Interviewer: The target is leucine-responsive regulatory protein, and the binder is an 81-residue minibinder.

Target sequence: MSKEIKKMEKKRNKALDAIDIKILNELQRNGKISNIDLSKKVGLSPTPCLERVKRLEKQGVIMGYRALLNPELLDAPLLVIVEITLVRGKPDVFEEFNAAIQALEEIQECHLVSGDFDYLLKTRVADMAEYRKLLGTTLLRLPGVNDTRTYVVMEEVKQTNFLVLK

Starting design: MRLVVAQKAVRLGDRRLAVEIYVERNEETGGWDVDVYVFVWDGDEEEETEAEFYDESTNLREVARKLRKLADRIVEEYRRR

A model of the two together, with the target as the first chain:
Amino acid sequence: MSKEIKKMEKKRNKALDAIDIKILNELQRNGKISNIDLSKKVGLSPTPCLERVKRLEKQGVIMGYRALLNPELLDAPLLVIVEITLVRGKPDVFEEFNAAIQALEEIQECHLVSGDFDYLLKTRVADMAEYRKLLGTTLLRLPGVNDTRTYVVMEEVKQTNFLVLK
Amino acid sequence: MRLVVAQKAVRLGDRRLAVEIYVERNEETGGWDVDVYVFVWDGDEEEETEAEFYDESTNLREVARKLRKLADRIVEEYRRR
């Protein structure tokens, strides 16, 4: 039992340290920060700071870096949220749907949810005519789709990917 | 300003159906002018039907709730066809 307890303790020793947390928070605020500026903000010299960033990337804690785009300036101001229900009693329908949705670049998010419907989907389009075309020609033809309900976003009150760390 | 307050779509065999409901504040009365569209896709063909009416309620949330139920009833009517 002593070895099993020791193995459990090793598995539970996965907490990021305080410097790692500071690094992650600074990178969440500015992913283009230079390593020199980042090291100053977290209280390290540049070499150990860079080594920590590389480790966090290698471990998959940092999954990548992306530009944030303004959809209103890119002719996609309309955010649409869609509830999708699939047919019941059809084997593999969820796997087929998942595979088909992965191929659609128009879809920004699609989540299997634990509610009265099966998937919550988000997409950005220029207007309702564009969305209706996407709905009729693509979404309603996806494997197993039985019905949808659409919510057109009237105001984006808050949108952030910032993850609050302890 | 015209708002979409309900949209429901279903697959009915080889057909696909969407109900879209818009409202616009009637500034003279304080109620809502309502437009209901039904789009039907049958193969490559597309059909559109429109109906208009007025709702005297001044509360947008109550109007929208009623109209979401209306969209459900319209869909069920087409299922029976």

What is the site like?

Designer: The target offers an exposed strand, N146 to V152, beside a helical surface with hydrophobic M128, L135 and L140 and charged R132 and R141. The binder's first strand pairs with that strand. Every structure here, and every gain, loss or tie, is a computed estimate rather than a measurement.

Interviewer: Binder L3 rests against target M154, while binder E20 touches M128 and salt-bridges R132. Does an L3V, E20Y variant retain, exceed or fall short of the starting design's predicted binding?

Designer: It falls far short, with no reliable placement. Losing the charge pair may matter, but valine also shortens the reach toward M154.

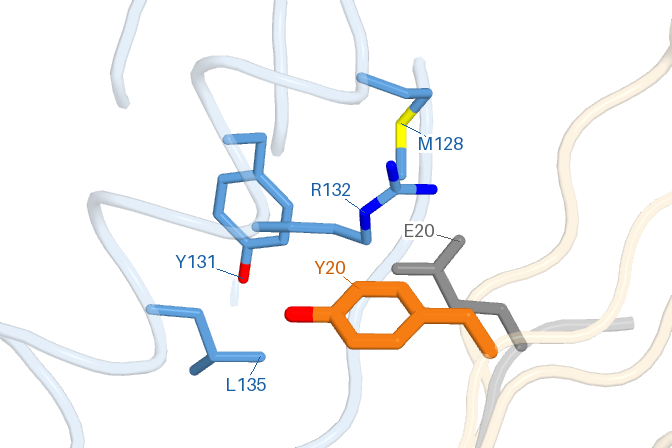
E20Y near target M128 and R132, with the old side chain gray, the new one orange and target residues blue. The close-ups each come from a single predicted structure, whose polar contacts are dashed; the description keeps to bonds found in a majority of the models.

Interviewer: Binder Q7 hydrogen-bonds to target T150 and lies against it, A18 grazes L135, and E20 pairs with R132. Tell me plainly whether Q7T, A18W and E20W help or harm predicted binding.

Designer: They harm it greatly, leaving the complex uncertain. The tryptophans may crowd the target helix, and threonine may not replace glutamine's contacts.

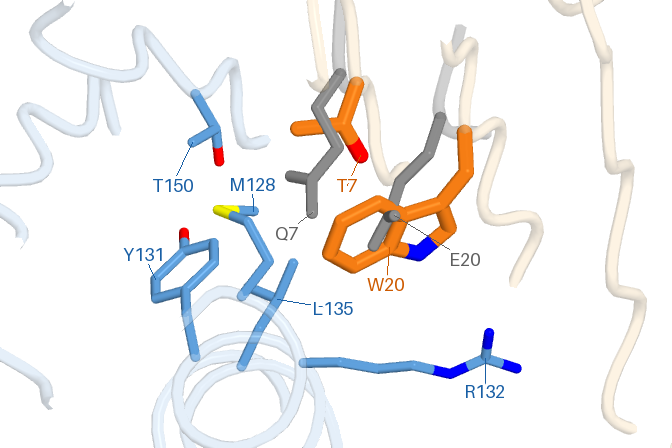
Q7T and E20W with target M128, R132 and T150.

Interviewer: Binder A9 touches target L135 and L140 and pairs with T148's backbone; E50 makes no lasting contact. Does modelled binding survive A9G with E50R?

Designer: Yes, and it improves greatly, so both mutations carry forward. G9 gives up the leucine contacts but adds backbone hydrogen bonding to T148, while binder K8 and V10 lose D147. Removing the methyl may let the strands settle closer, though R50 could contribute without touching the target.

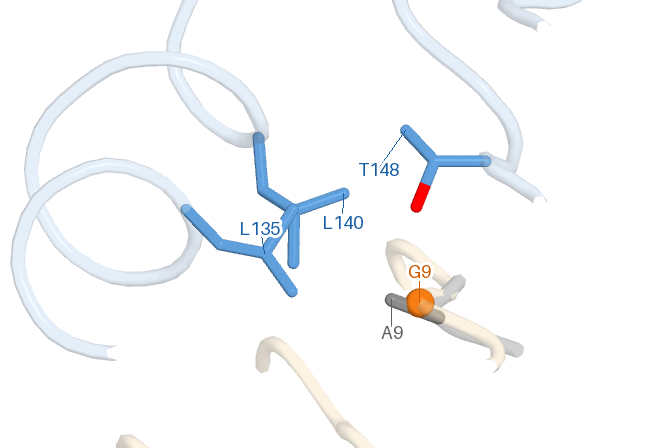
A9G with target L135, L140 and T148.

Interviewer: Binder Q7 bonds to T150, and W41 covers R132 and G136. How do Q7H and W41Y compare with the best design so far?

Designer: Predicted binding falls far short. H7 keeps the T150 contacts, but Y41 leaves R132, and binder Y22 loses its hydrogen bond there. A less supported R132 may outweigh a new bridge from binder R79 to D147.

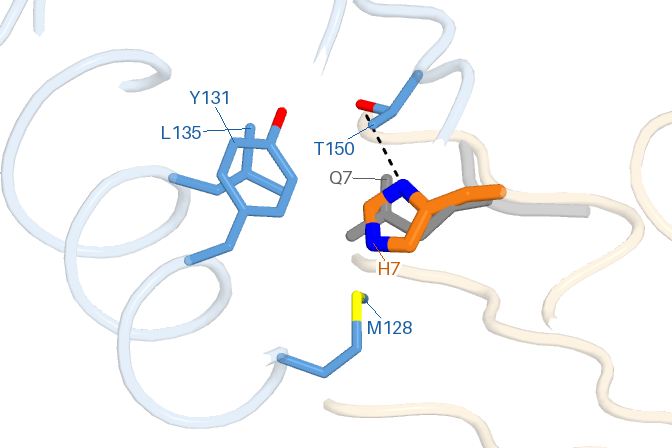
Q7H with target Y131 and T150.

Interviewer: Binder V4 nestles against M128 and V152, near Q7 on T150. Do V4I and Q7R help or harm?

Designer: They do large predicted harm, and no dependable pose emerges. Either larger side chain might obstruct strand pairing.

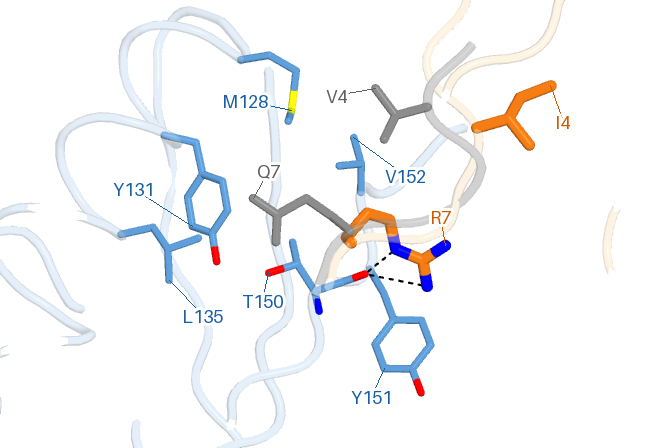
V4I and Q7R with target M128, T150 and V152.

Interviewer: Binder L3 contacts M154, and L17 brushes L140. Does binding survive L3W and L17V intact?

Designer: Yes, it is predicted to stay about level, and neither is kept. Both contacts persist, and binder K8 and V10 regain D147. Position 3 seems to have room for a large ring.

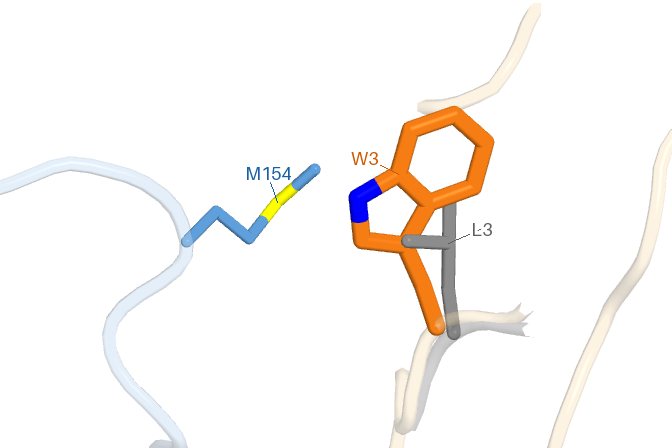
L3W with target M154.

Interviewer: Binder K8 sits near like-charged R149, E20 meets M128 and R132, and D72 bridges R149. Where do K8R, E20S and D72E leave predicted binding?

Designer: Far short of the best design so far. R8 gains D147 and T148, and E72 keeps its bridge, but S20 loses the target. Binder Q7, R11 and Y22 also shed hydrogen bonds. Losing E20 is a plausible cause, even though binder E46 now reaches R132.

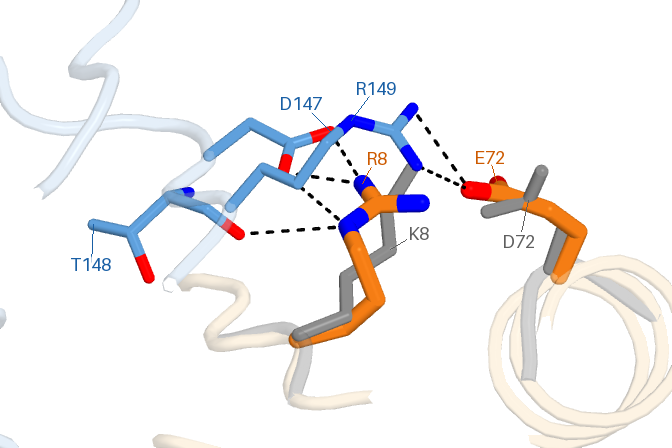
K8R and D72E with target D147, T148 and R149.

Interviewer: Take E20D, at that M128 and R132 contact, with R79K, where the binder's arginine skims D147. Help or harm?

Designer: Harm, by prediction. D20 retains the salt bridge but misses M128, and K79 has no stable contact. Glutamate's length may matter alongside its charge.

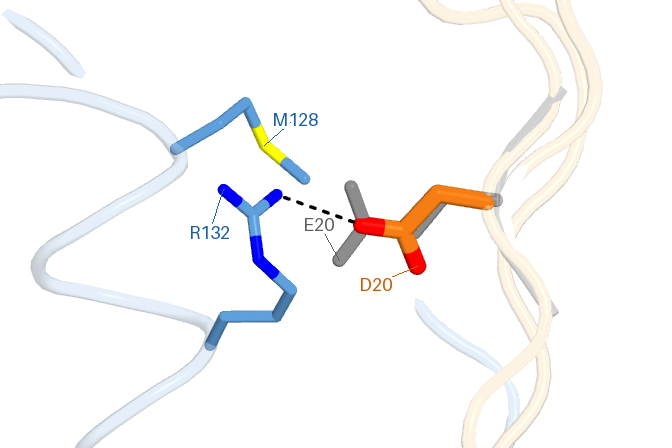
E20D with target M128 and R132.

Interviewer: Binder G9 bonds to T148, Y22 bonds to R132, and W41 covers R132 and G136. Does modelled binding survive G9Q, Y22F and W41F?

Designer: No, it weakens sharply, with no trustworthy pose. Glutamine may not fit where glycine sits, and F22 lacks the hydroxyl that bonded to R132.

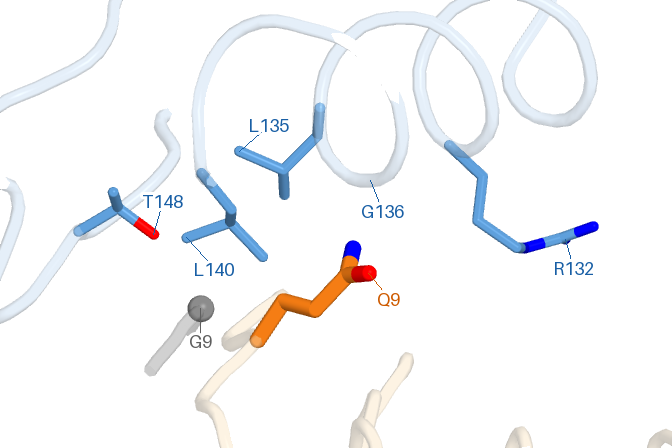
G9Q with target L135, L140 and T148.

Interviewer: Binder R11 bonds to the backbone around L140 to L142 and at N146, L17 brushes L140, and E20 bridges R132. Do R11I, L17Y and E20R retain the predicted binding?

Designer: They fall far short, and the placement is unresolved. Isoleucine's side chain cannot donate hydrogen bonds, and R20 would face another positive charge; either could explain it.

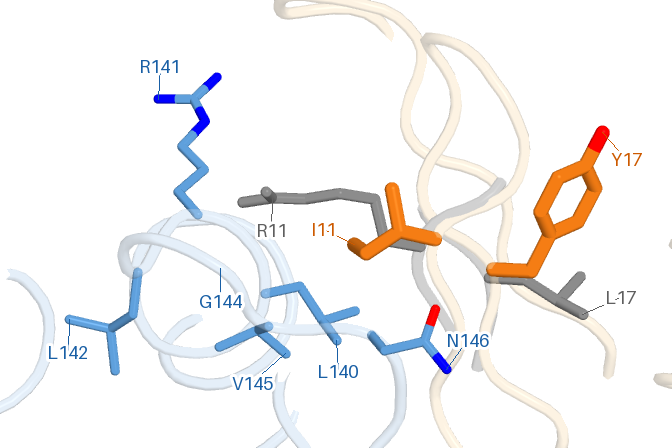
R11I and L17Y with target L140, R141 and L142.

Interviewer: Binder Q7 holds T150, W41 covers R132 and G136, and N59 has no regular partner. Do Q7N, W41F and N59D help or harm?

Designer: They harm predicted binding. N7 and F41 preserve the old contacts and D59 adds none, so those explain little. Binder Y22 trades its R132 bond for contact with M128, possibly a poor exchange.

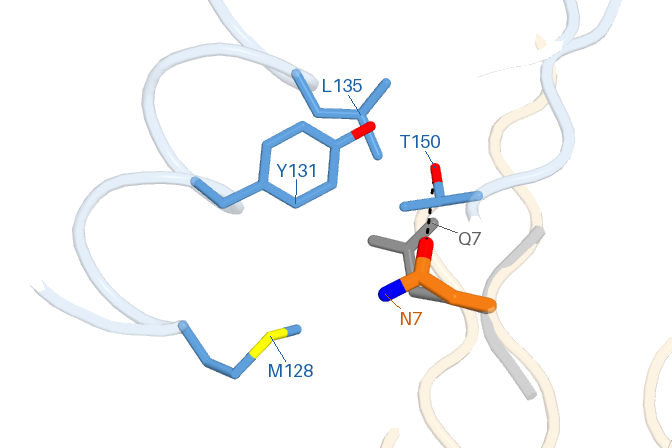
Q7N with target Y131 and T150.

Interviewer: Binder E20 bridges R132, while D44 and R79 lightly touch R141 and D147, respectively. Does binding survive E20P, D44N and R79D?

Designer: No, the predicted loss is large and the pose uncertain. Proline removes the charge and may disrupt the binder's second strand, while D79 could repel D147.

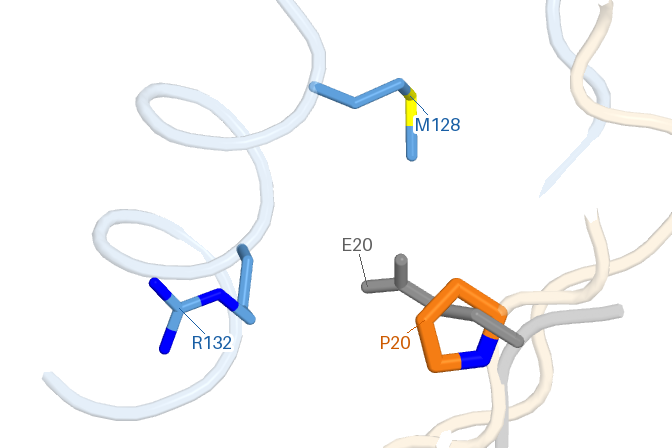
E20P with target M128 and R132.

Interviewer: Binder G9 pairs with T148, E20 with R132, and D72 with R149. Do G9H, E20D and D72Y match the best design so far?

Designer: They fall far short in the prediction, without a credible pose. Histidine may crowd the strand junction, and tyrosine forfeits the R149 salt bridge.

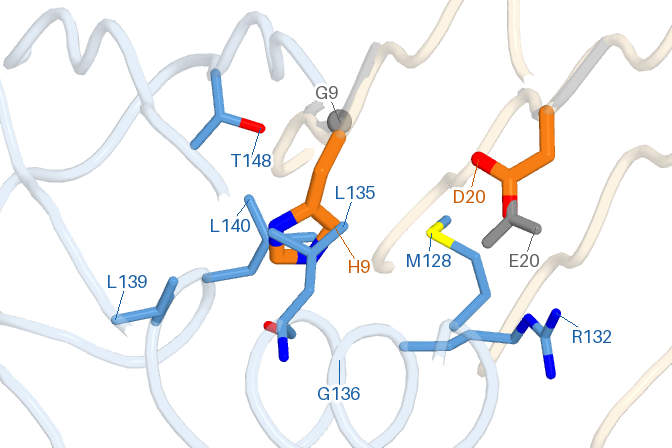
G9H and E20D, laid onto the earlier design's pose, with target R132, L135 and T148.

Interviewer: Binder M1 has no settled contact, L3 touches M154, and Q7 bonds to T150. Do M1R, L3Y and Q7Y help or harm?

Designer: Predicted binding suffers. R1 stays free and Y3 keeps M154. Y7 reaches M128, Y131 and L135 but loses the side-chain bond to T150, and binder Y22 loses its R132 bond. The added packing apparently doesn't compensate.

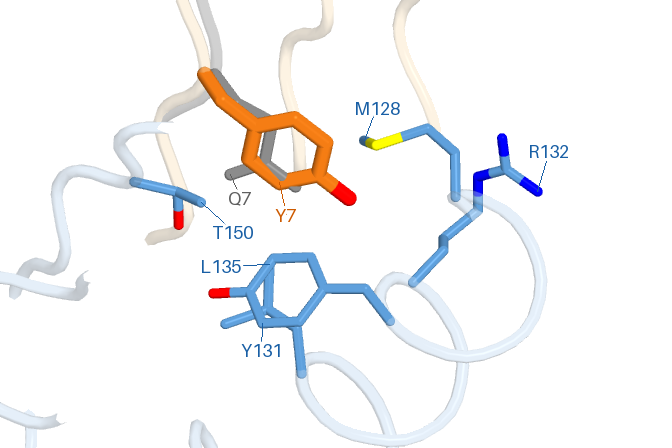
Q7Y with target M128, Y131, L135 and T150.

Interviewer: Binder K8 lies near R149, while E52 and E56 have no persistent contacts. Does modelled binding survive K8R, E52S and E56D?

Designer: Yes, and it improves, so these carry forward. R8 bridges D147, bonds to T148's backbone and lies along R149, and binder R79 also bridges D147. Arginine's broad charged group probably helps, although S52 and D56, still without contacts, may share the credit. The earlier variant containing K8R also changed E20 and D72, which may have masked a benefit.

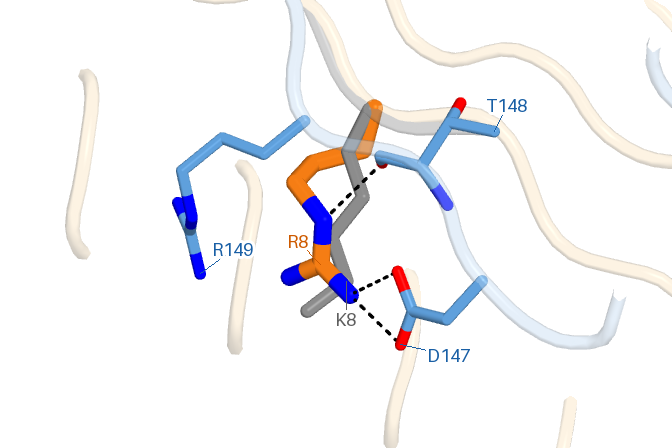
K8R with target D147, T148 and R149.

Interviewer: Binder Q7 still holds T150, while E47 and E62 make no firm contact. Do Q7F, E47D and E62A retain, exceed or fall short of the new best design so far?

Designer: They are predicted to fall short. F7 spreads across M128, Y131 and L135 but cannot make the side-chain bond to T150, a likely cost. D47 and A62 add no contacts.

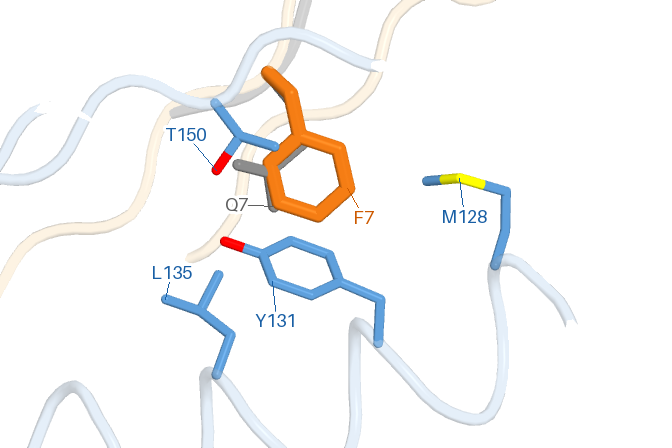
Q7F with target M128, Y131, L135 and T150.

Interviewer: Pair Q7F instead with L3Y, changing the T150 and M154 contacts. Help or harm?

Designer: Harm to predicted binding. Y3 keeps M154, and F7 behaves as before. The shared mutation points toward Q7F, though it never appears alone.

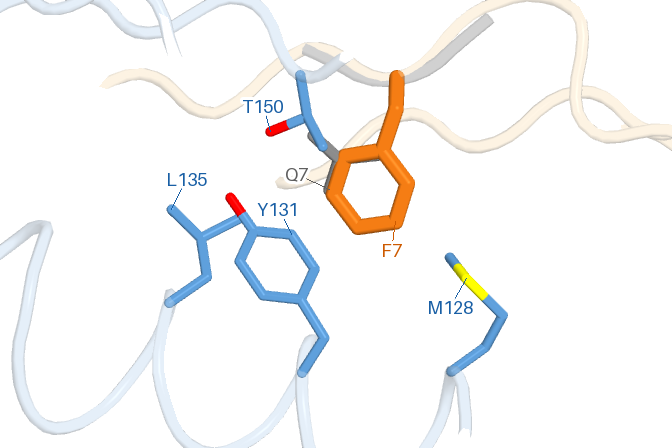
Q7F with target M128, L135 and T150.

Interviewer: Neither binder M1 nor L67 consistently touches the target. Does binding survive M1R and L67M intact?

Designer: Yes, it is computed to be about the same, and neither is kept. Both remain unengaged, while binder L60 replaces L3 against M154, perhaps an even trade.

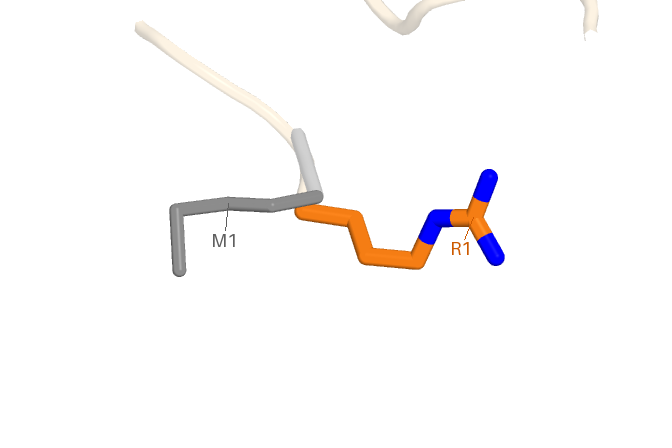
M1R, with no target residue close enough to be drawn.

Interviewer: Which design is best overall?

Designer: The one carrying K8R, A9G, E50R, E52S and E56D. It has a confidently modelled interface and far better predicted binding than the start.

Final design: MRLVVAQRGVRLGDRRLAVEIYVERNEETGGWDVDVYVFVWDGDEEEETRASFYDDSTNLREVARKLRKLADRIVEEYRRR

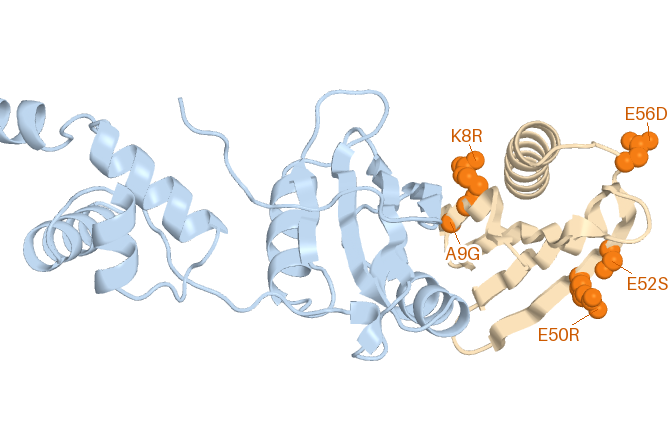
The final complex, target pale blue and binder pale orange, with side chains that differ from the start as orange spheres.

Interviewer: What does this target want from a binder?

Designer: The predictions favor an edge strand, with binder Q7, G9 and R11 pairing with target T150, T148 and N146. They favor glutamine at 7, glycine at 9, and arginines at 8 and 11 for bonding to the target's backbone. Binder R8 and R79 match D147, while D72 matches R149.

On the helical side, they favor glutamate at binder position 20, long enough to touch M128 while bridging R132. Binder F39 and W41 cover R132, and R16 meets G136, L140 and R141. Hydrophobic V4 fits M128 and V152, while position 3 tolerates more bulk.

They argue against enlarging position 9, replacing E20, or trading Q7's hydrogen bond for aromatic packing. Since every variant combines mutations, each of these preferences remains an inference.